# Side-chain edits to a minibinder against haloacid dehalogenase

The target is a haloacid dehalogenase from candidate phyla bacteria.

Target sequence: MTKYIFDFDDVLFFNTGKFKKHMYKCFEDVGVDYETVKKYYKIEKEKGWTLYNLVASVLEGENITIVSKEELAEKVMKECENFTNEELTEKIKQLEVKNCYMVTHGVKEYQLEKVSRTNLVLLFTEIFVVQDTKKGPVEMICERFKDDEVVFVDDKEKRFADLDFEKYPNLRKVLYIGPESIGEIFQ

Starting binder sequence: MLIKINLIQRNGKTFIVIPESQLETYEKIRSDPAAAEKFNEKLREAARAFLALSPSDDAEGEAVFEAEL

Structure prediction before any mutation:
């Protein structure tokens, strides 16, 4: 039975650019402009960025008291549920959970928060959050199921570049570029 | 109904694993929007608690969280 490995950002969660704009809008609504938030974002990224740390640093640094950090963080993150790729998700729901995997790259706390708020966890038997390469989890799944086709779907060509397609002839890559890619996934 | 969620941190990777014995229960939860919402809330709480106990990337550990749905 075919196994499927899905990227999260800009595959299942569509799209991260619009979500970032939403985050900046939430700050703007409480009186902090884009350029000011950008300064804090750069600082927090160097310290191991989390959304809560960014929100805390901006509100404290700019003396914003009309909203708590918890309220603002919730306003940002609540919107995650509206960023699911509905067409792709409906196809995945037709599969058995035991055949579905997620491998996502990002900061652990932030990625788990996004994934949990999109209501997608229940579609996958295993979810991996990695901070470097996806090679380990992807190839482990290929080795586990060497008699089955394994389809790896990602929006970034670089995520395929270090995979050993010669060792794993059962591995098929699909570069996700939009709804037209869906037919290629489930062929 | 009761579901168990395994959270594992190993070699700088974090795993959410549903035990194979739980897959039928998992499918029932997925088909019930109220249960799925409650499950996702419990998962967020569990993930935050788990990450607070294992703050470094090289920390290793696992935890089992139960959710009544």
């Amino acid at each position: 039975m075919t196994k499927y490995i899905f990227d999260f950002d800009d595959v299942l969660f569509f799209n991260t650019g619009k979500f970032k704009k939403h985050m900046y809008k939430c700050f703007e609504d409480v009186g902090v402009d884009y350029e000011t938030v950008k300064k804090y974002y750069k600082i927090e990224k160097e310290k191991g960025w989390t959304l809560y740390n960014l929100v805390a640093s901006v509100l404290e640094g700019e003396n914003i008291t009309i909203v708590s950090k918890e309220e603002l963080a919730e306003k940002v993150m609540k919107e995650c549920e509206n960023f699911t790729n509905e067409e792709l998700t409906e196809k995945i729901k037709q599969l058995e959970v035991k055949n579905c995997y997620m491998v996502t790259h990002g900061v652990k706390e932030y990625q788990l928060e996004k994934v949990s708020r999109t209501n997608l966890v229940l579609l996958f038997t295993e979810i991996f959050v990695v901070q470097d390469t996806k090679k380990g989890p992807v190839e482990m799944i290929c080795e586990r199921f060497k008699d089955d086709e394994v389809v790896f779907v990602d929006d970034k060509e670089k995520r395929f570049a270090d995979l050993d397609f010669e060792k794993y002839p059962n591995l098929r890559k699909v570069l996700y570029i939009g709804p037209e890619s869906i037919g290629e996934i489930f062929q | 109904m009761l579901i168990k969620i395994n959270l594992i941190q190993r070699n700088g990777k974090t795993f959410i694993v549903i035990p194979e014995s739980q897959l039928e229960t998992y499918e029932k939860i997925r088909s019930d929007p109220a249960a799925a919402e409650k499950f996702n809330e419990k998962l967020r709480e569990a993930a935050r608690a788990f990450l607070a106990l294992s703050p470094s990337d090289d920390a290793e550990g696992e935890a089992v969280f139960e959710a009544e749905l």

All structures and changes in binding described here come from computation, and none has been measured.

## 1. Arg30Trp

Arg30, in the binder's first helix, hydrogen-bonds to the backbone of target Lys93 and rests against Leu122 and Leu123. With tryptophan in its place, the predicted effect is negative, so the starting design remains the baseline. The mutant cannot be placed reliably on the target, which leaves its contacts unknown, but the rigid ring may be too bulky for this spot.

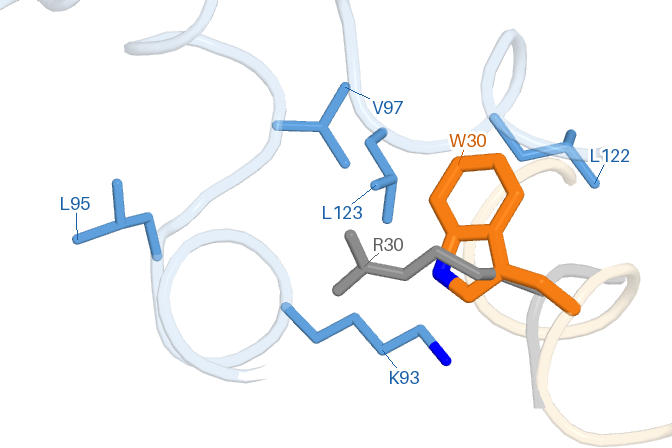
Arg30Trp laid onto the baseline's pose near target Lys93, Leu122 and Leu123, with the old side chain gray, the new one orange and target residues blue. Only one of the repeated predictions is pictured each time, with dashes for its possible hydrogen bonds; the discussion ignores those that don't recur across predictions.

## 2. Glu27Arg

This edit reverses the charge of binder Glu27, a first-helix residue lying against target Val97. The predicted effect is neutral, and the baseline stays. Arginine only grazes target Glu96, suggesting that charge matters little here.

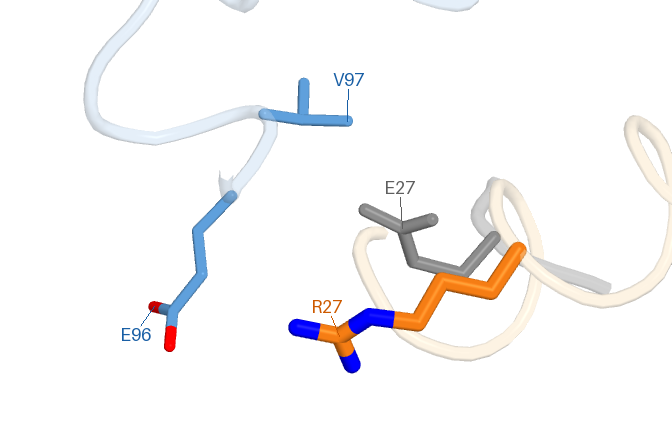
Glu27Arg beside target Glu96 and Val97.

## 3. Gln9Asn

Gln9, on the binder's first strand, makes marginal contact with target Lys108. Shortening it to asparagine leaves predicted binding about the same, and glutamine is kept. The smaller amide still just reaches the lysine. Binder Thr14 gains a hydrogen bond to that lysine and binder Asn40 meets target Ser116, without evident benefit.

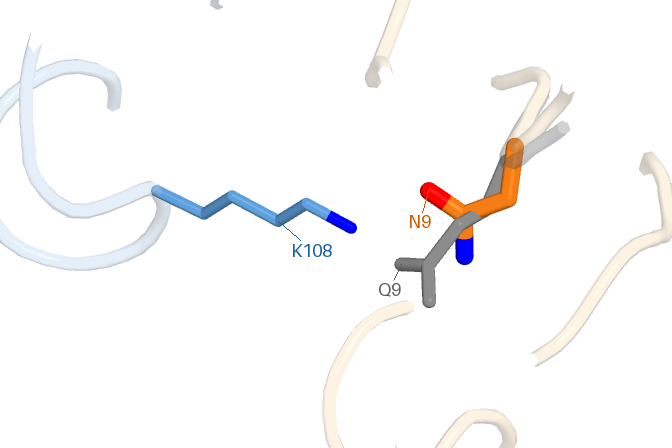
Gln9Asn near target Lys108.

## 4. Ile29Leu

Ile29, in the binder's first helix, leans on target Leu122. Its isomer leucine has a neutral predicted effect and is not adopted. The mutant's pose is uncertain, so it is unclear whether the hydrophobic contact survives.

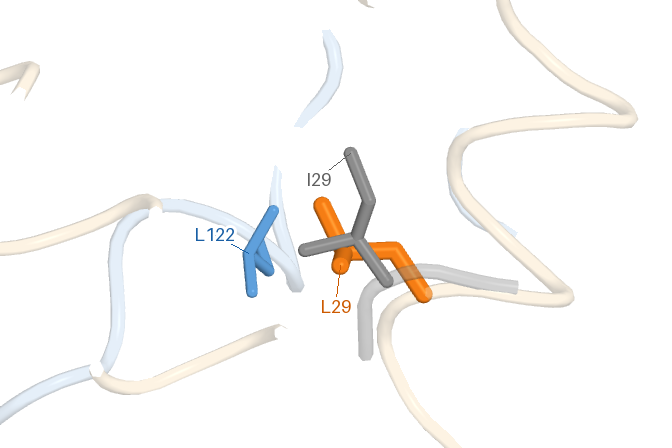
Ile29Leu next to target Leu122.

## 5. Arg48Trp

From the binder's second helix, Arg48 forms a salt bridge with target Glu113 while sitting near the like charge of target Arg117. Tryptophan has a negative predicted effect, and arginine stays. No dependable pose emerges. An uncharged ring cannot form the salt bridge, which is a plausible cause, though its bulk could also contribute.

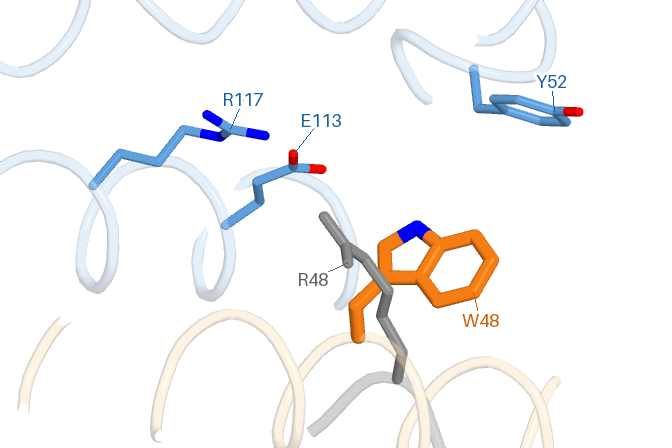
Arg48Trp with target Tyr52, Glu113 and Arg117.

## 6. Glu37Asp

Binder Glu37, also in the second helix, has no consistent contact with the target. The prediction for aspartate is essentially unchanged, as is the baseline. The shorter acid merely brushes target Asn119, as might be expected at the fringe of an interface.

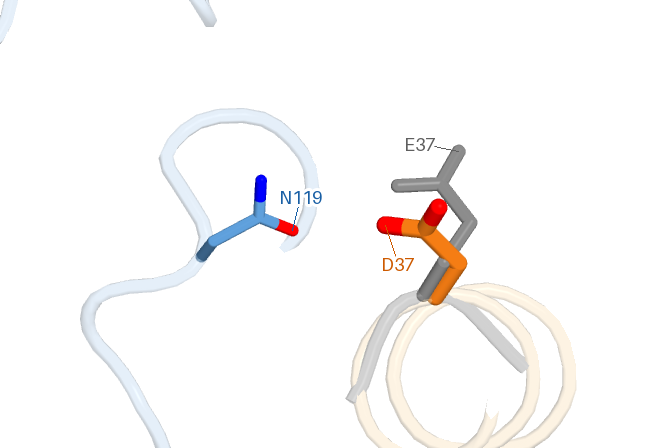
Glu37Asp near target Asn119.

## 7. Phe15Arg

Phe15 lies against target Phe128 from the binder's second strand, which pairs with a target strand through backbone hydrogen bonds. The predicted effect of arginine is large and positive, and this mutant becomes the baseline.

Arg15 keeps the contact with Phe128 and adds a salt bridge to target Glu126, despite the nearby positive charge of target Arg144. Binder Gln9 also gains a hydrogen bond to target Lys108. A long side chain with a polar tip probably suits this site because its stem can cover the aromatic ring while its end is compatible with charged neighbours and water.

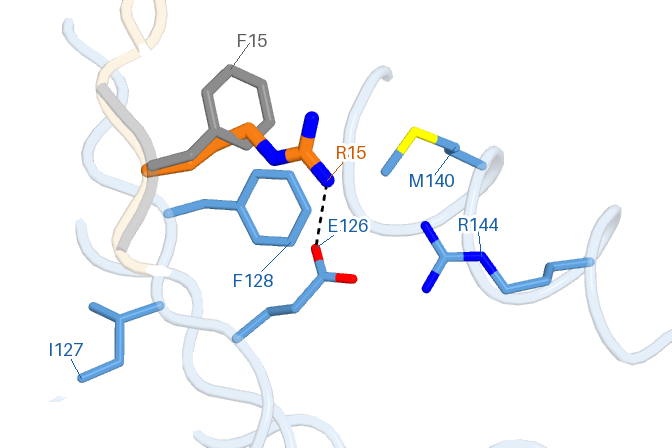
Phe15Arg among target Glu126, Phe128, Met140 and Arg144.

## 8. Leu51Met

Leu51, in the binder's second helix, nestles against Lys108, Glu109 and Leu112 on a target helix. Methionine produces a strongly negative predicted effect and is set aside.

Met51 touches Lys108 and Leu112 but no longer Glu109. Binder Asn40 stops packing against target Asn119, and binder Ser56 loses its backbone hydrogen bond to Lys108. Other contacts appear, including a salt bridge from binder Asp57 to that lysine. The longer, unbranched chain may shift how the helix sits, so even a swap between hydrophobic residues can be costly.

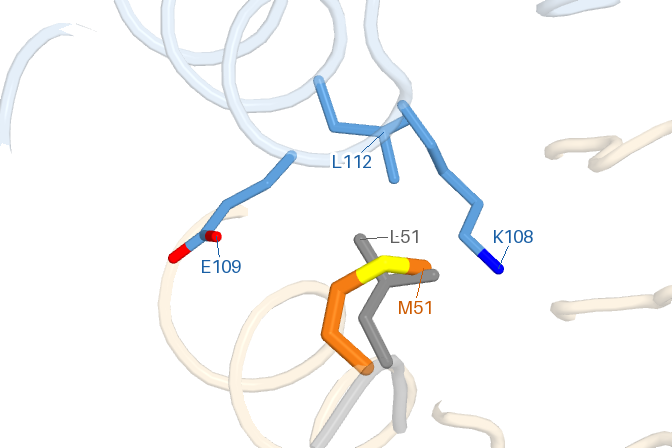
Leu51Met against target Lys108, Glu109 and Leu112.

## 9. Ile18Trp

In the loop after the binder's second strand, Ile18 touches target Thr125, and their backbones share a hydrogen bond. For tryptophan the predicted effect is negative, leaving the baseline as it is.

Trp18 keeps these contacts, reaches target Val121 and hydrogen-bonds to the backbone of target Phe124. Elsewhere some contacts form, but binder Glu27 loses its hydrogen bond to target Val97, and binder Phe39 and Asn40 lose their packing against target Val121 and Asn119. The large ring seems to make its own contacts at the expense of the binder's helices.

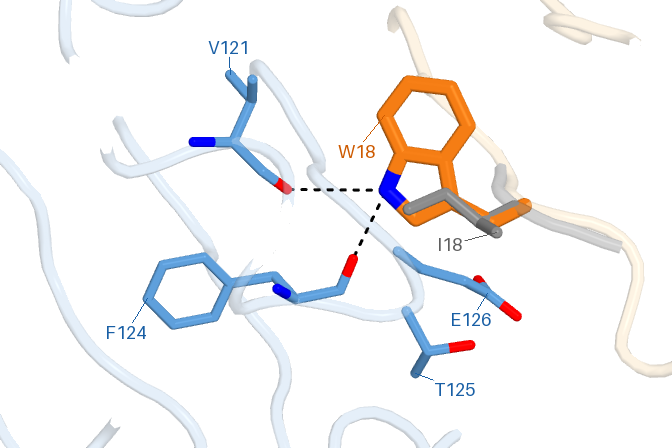
Ile18Trp beside target Val121, Phe124 and Thr125.

## 10. Lys13Ile

Lys13, on the binder's second strand, lies across target Val130 and Pro137. Isoleucine gives a positive predicted effect and joins Arg15 in the baseline. It retains both partners and adds target Phe128, while the backbone of binder Gly12 gains a hydrogen bond to target Gln131. This nonpolar patch likely prefers a hydrophobic side chain to a charged one, and β-branched residues such as isoleucine also tend to favor strands.

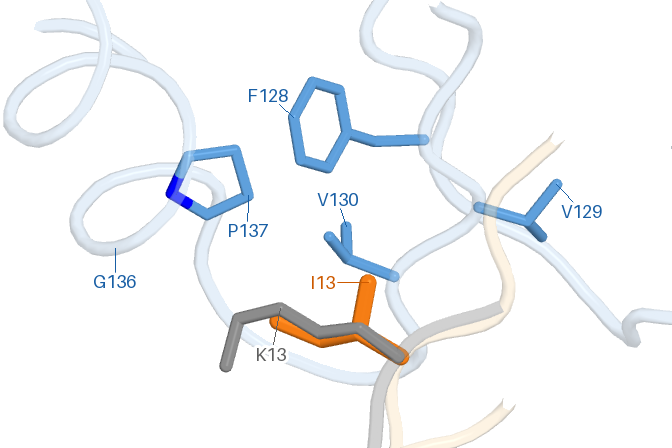
Lys13Ile with target Phe128, Val130 and Pro137.

## 11. Arg15Gln

Binder Arg15 pairs with target Glu126 and covers Phe128, close to target Arg144. Changing it to glutamine is neutral in the prediction, so arginine is retained. Gln15 keeps the contact with Phe128, shedding both the salt bridge and the like-charge neighbour. Those changes may cancel, or the advantage over phenylalanine may owe more to a flexible polar chain than to the salt bridge.

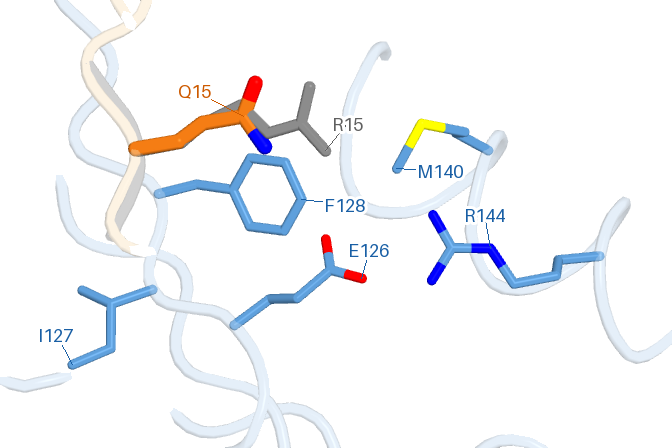
Arg15Gln near target Glu126, Phe128 and Arg144.

## 12. Arg30Gly

In the current baseline, binder Arg30 hydrogen-bonds to the backbones of target Lys93 and Leu95 and contacts Val97, Leu122 and Leu123. Removing the side chain has no appreciable predicted effect, and the edit is not kept. Glycine has only a faint contact with Leu122, while binder Leu23 meets target Lys98 and binder Asp57 forms a salt bridge with target Lys108. These gains may compensate, or arginine may contribute less than its contacts suggest.

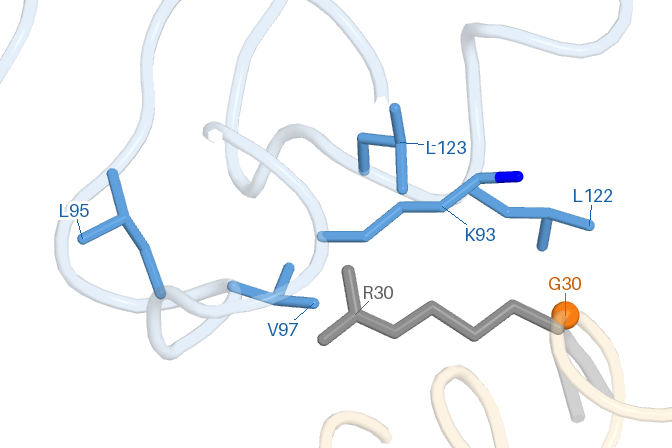
Arg30Gly with target Lys93, Leu95, Val97, Leu122 and Leu123.

## 13. Leu51Asn

Here a small polar amide replaces binder Leu51, which touches target Lys108, Glu109 and Leu112. The predicted effect comes out neutral, and leucine stays.

Asn51 sits against Glu109 and hydrogen-bonds to its backbone. Other contacts shift both ways: binder Leu43 reaches target Ser116, for example, while binder Asn40 loses its hydrogen bond to target Asn119. Leucine and asparagine share a branching pattern and a contact with Glu109, both missing with methionine, so shape may matter more here than hydrophobicity.

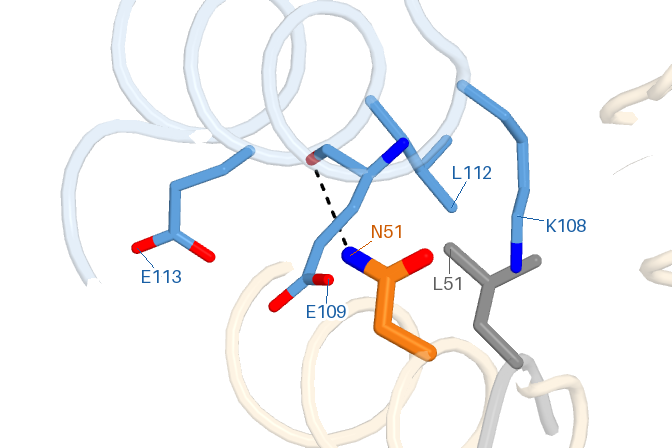
Leu51Asn alongside target Lys108, Glu109, Leu112 and Glu113.

## 14. Arg30Glu

This edit puts an acid in place of binder Arg30, which bonds to the target backbone at Lys93 and Leu95 and lies over Val97, Leu122 and Leu123. Predicted binding hardly moves, and the baseline holds. Glu30 forms a salt bridge with Lys93 and still touches both leucines, while binder Leu23, Leu43 and Ala47 gain contacts. Since this position accepts either charge or no side chain, tryptophan's penalty probably comes from bulk, although it is tested on an earlier baseline.

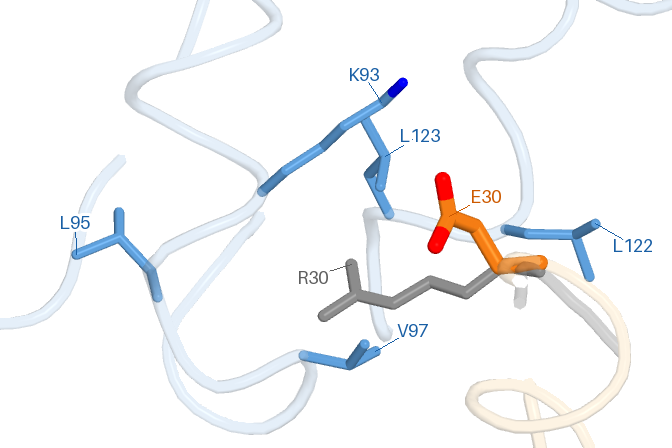
Arg30Glu near target Lys93, Leu122 and Leu123.

## 15. Arg44Glu

Arg44, in the binder's second helix, rests against target Ser116 and Arg117, bringing positive charges close together. With glutamate, the predicted effect is negative and the edit is dropped.

Glu44 keeps both contacts and binder Leu23 meets target Lys98, but the salt bridge between binder Arg48 and target Glu113 disappears. The new acid, a helical turn from Arg48, may draw that arginine away or repel Glu113. A charge is best judged against all its neighbours, including those on its own chain.

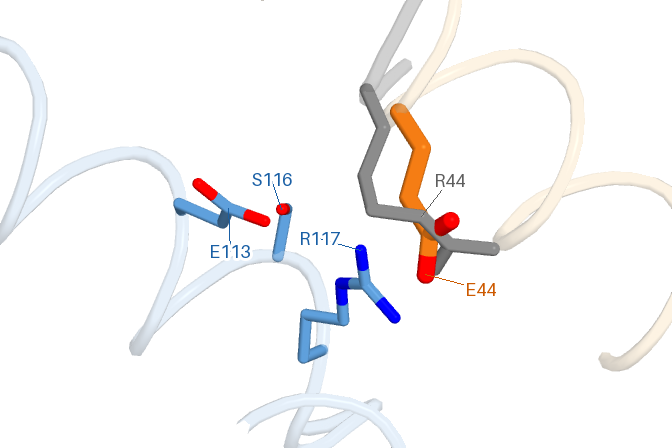
Arg44Glu facing target Glu113, Ser116 and Arg117.

## 16. Ile18Val

Binder Ile18 contacts target Thr125 through packing and a backbone hydrogen bond. Trimming it to valine has a positive predicted effect, and the edit enters the baseline.

Val18 preserves both interactions, and binder Tyr26 gains a hydrogen bond to the backbone of target Phe124. Meanwhile binder Ile16 and Phe39 lose packing against target Leu112 and Val121, and binder Arg30 loses its bond to target Lys93. The contacts alone do not clearly explain the gain. A smaller residue may let the first helix settle better, which would also fit the result with tryptophan.

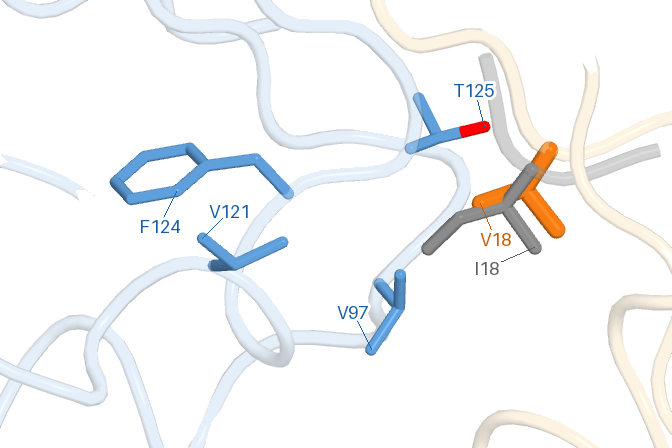
Ile18Val with target Val97, Val121, Phe124 and Thr125.

## 17. Thr14Val

Thr14, on the binder's second strand, pairs backbone to backbone with target Val129. The similarly shaped valine is predicted to be neutral, so threonine remains. Val14 keeps the pairing and touches target Lys108, while binder Ser54 loses a backbone hydrogen bond to that lysine. The threonine hydroxyl appears dispensable.

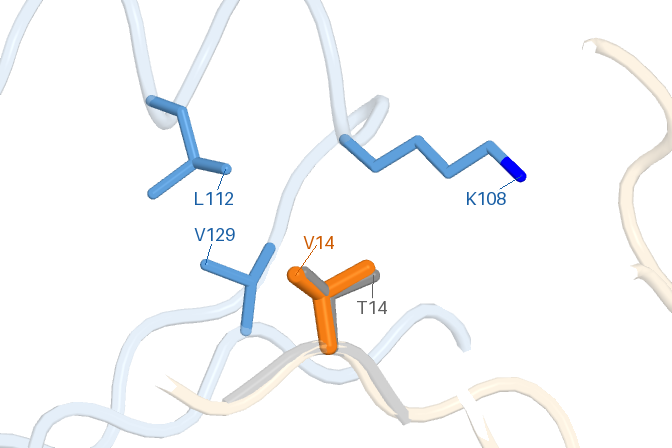
Thr14Val near target Lys108, Leu112 and Val129.

## 18. Ser56Ala

Ser56, in the loop after the binder's second helix, hydrogen-bonds to target Lys108 through its backbone. Alanine makes no real difference to the prediction and is not carried forward. The same bond forms in the mutant, probably because it needs nothing from the side chain.

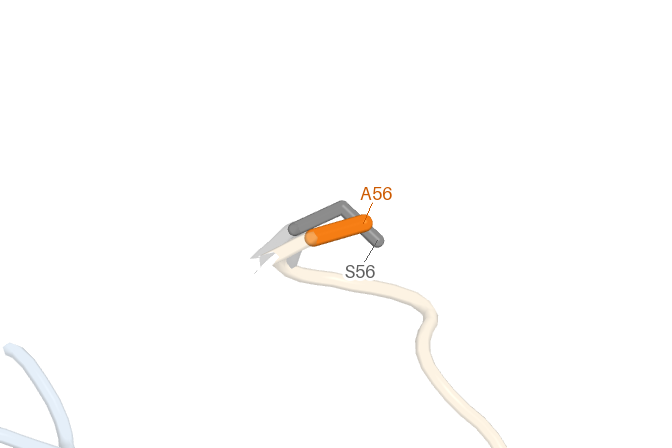
Ser56Ala in close-up, with no target residue near enough to be drawn.

## The best design

The best design overall is Lys13Ile + Phe15Arg + Ile18Val. Relative to the start, the predicted effect is large and positive, and the interface is modelled with confidence.

Final binder sequence: MLIKINLIQRNGITRIVVPESQLETYEKIRSDPAAAEKFNEKLREAARAFLALSPSDDAEGEAVFEAEL

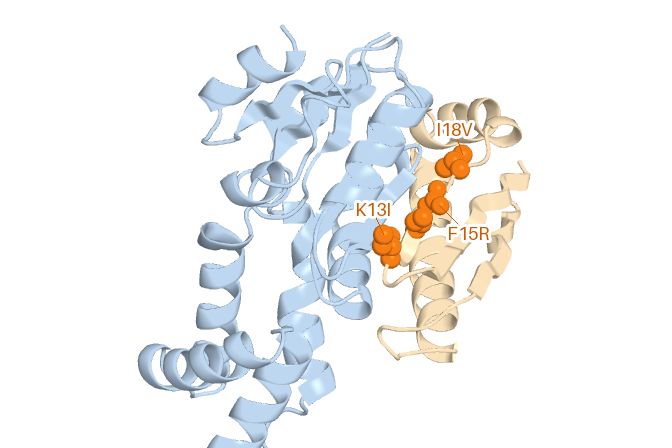
The whole final complex, with the target pale blue, the binder pale orange and the side chains of Lys13Ile + Phe15Arg + Ile18Val as orange spheres.

## What this target wants from a binder

The predictions favor a binder strand whose backbone, at positions 14, 16 and 18, pairs with target Val129, Ile127 and Thr125. The gains all arise along this stretch. Position 13 prefers a branched hydrophobic residue against target Phe128, Val130 and Pro137. Position 15 does well with a long polar side chain, arginine or glutamine, over Phe128. Position 18 favors compact valine.

The binder's helices supply much of the remaining modelled interface. Tyr26, Ile29, Phe39 and Leu43 cover the nonpolar surface around target Val97, Val121 and Leu122, though their individual importance is largely untested. Facing target Glu113, the predictions favor keeping binder Arg44 and Arg48. At binder position 51 they favor leucine or asparagine in contact with target Glu109.

The binder edits to avoid, according to the predictions, are tryptophan at 18, 30 or 48, glutamate at 44 and especially methionine at 51. Positions 9, 14, 27, 29, 37 and 56 tolerate the replacements tried, as does position 30 with glycine or glutamate, but none of these improves predicted binding.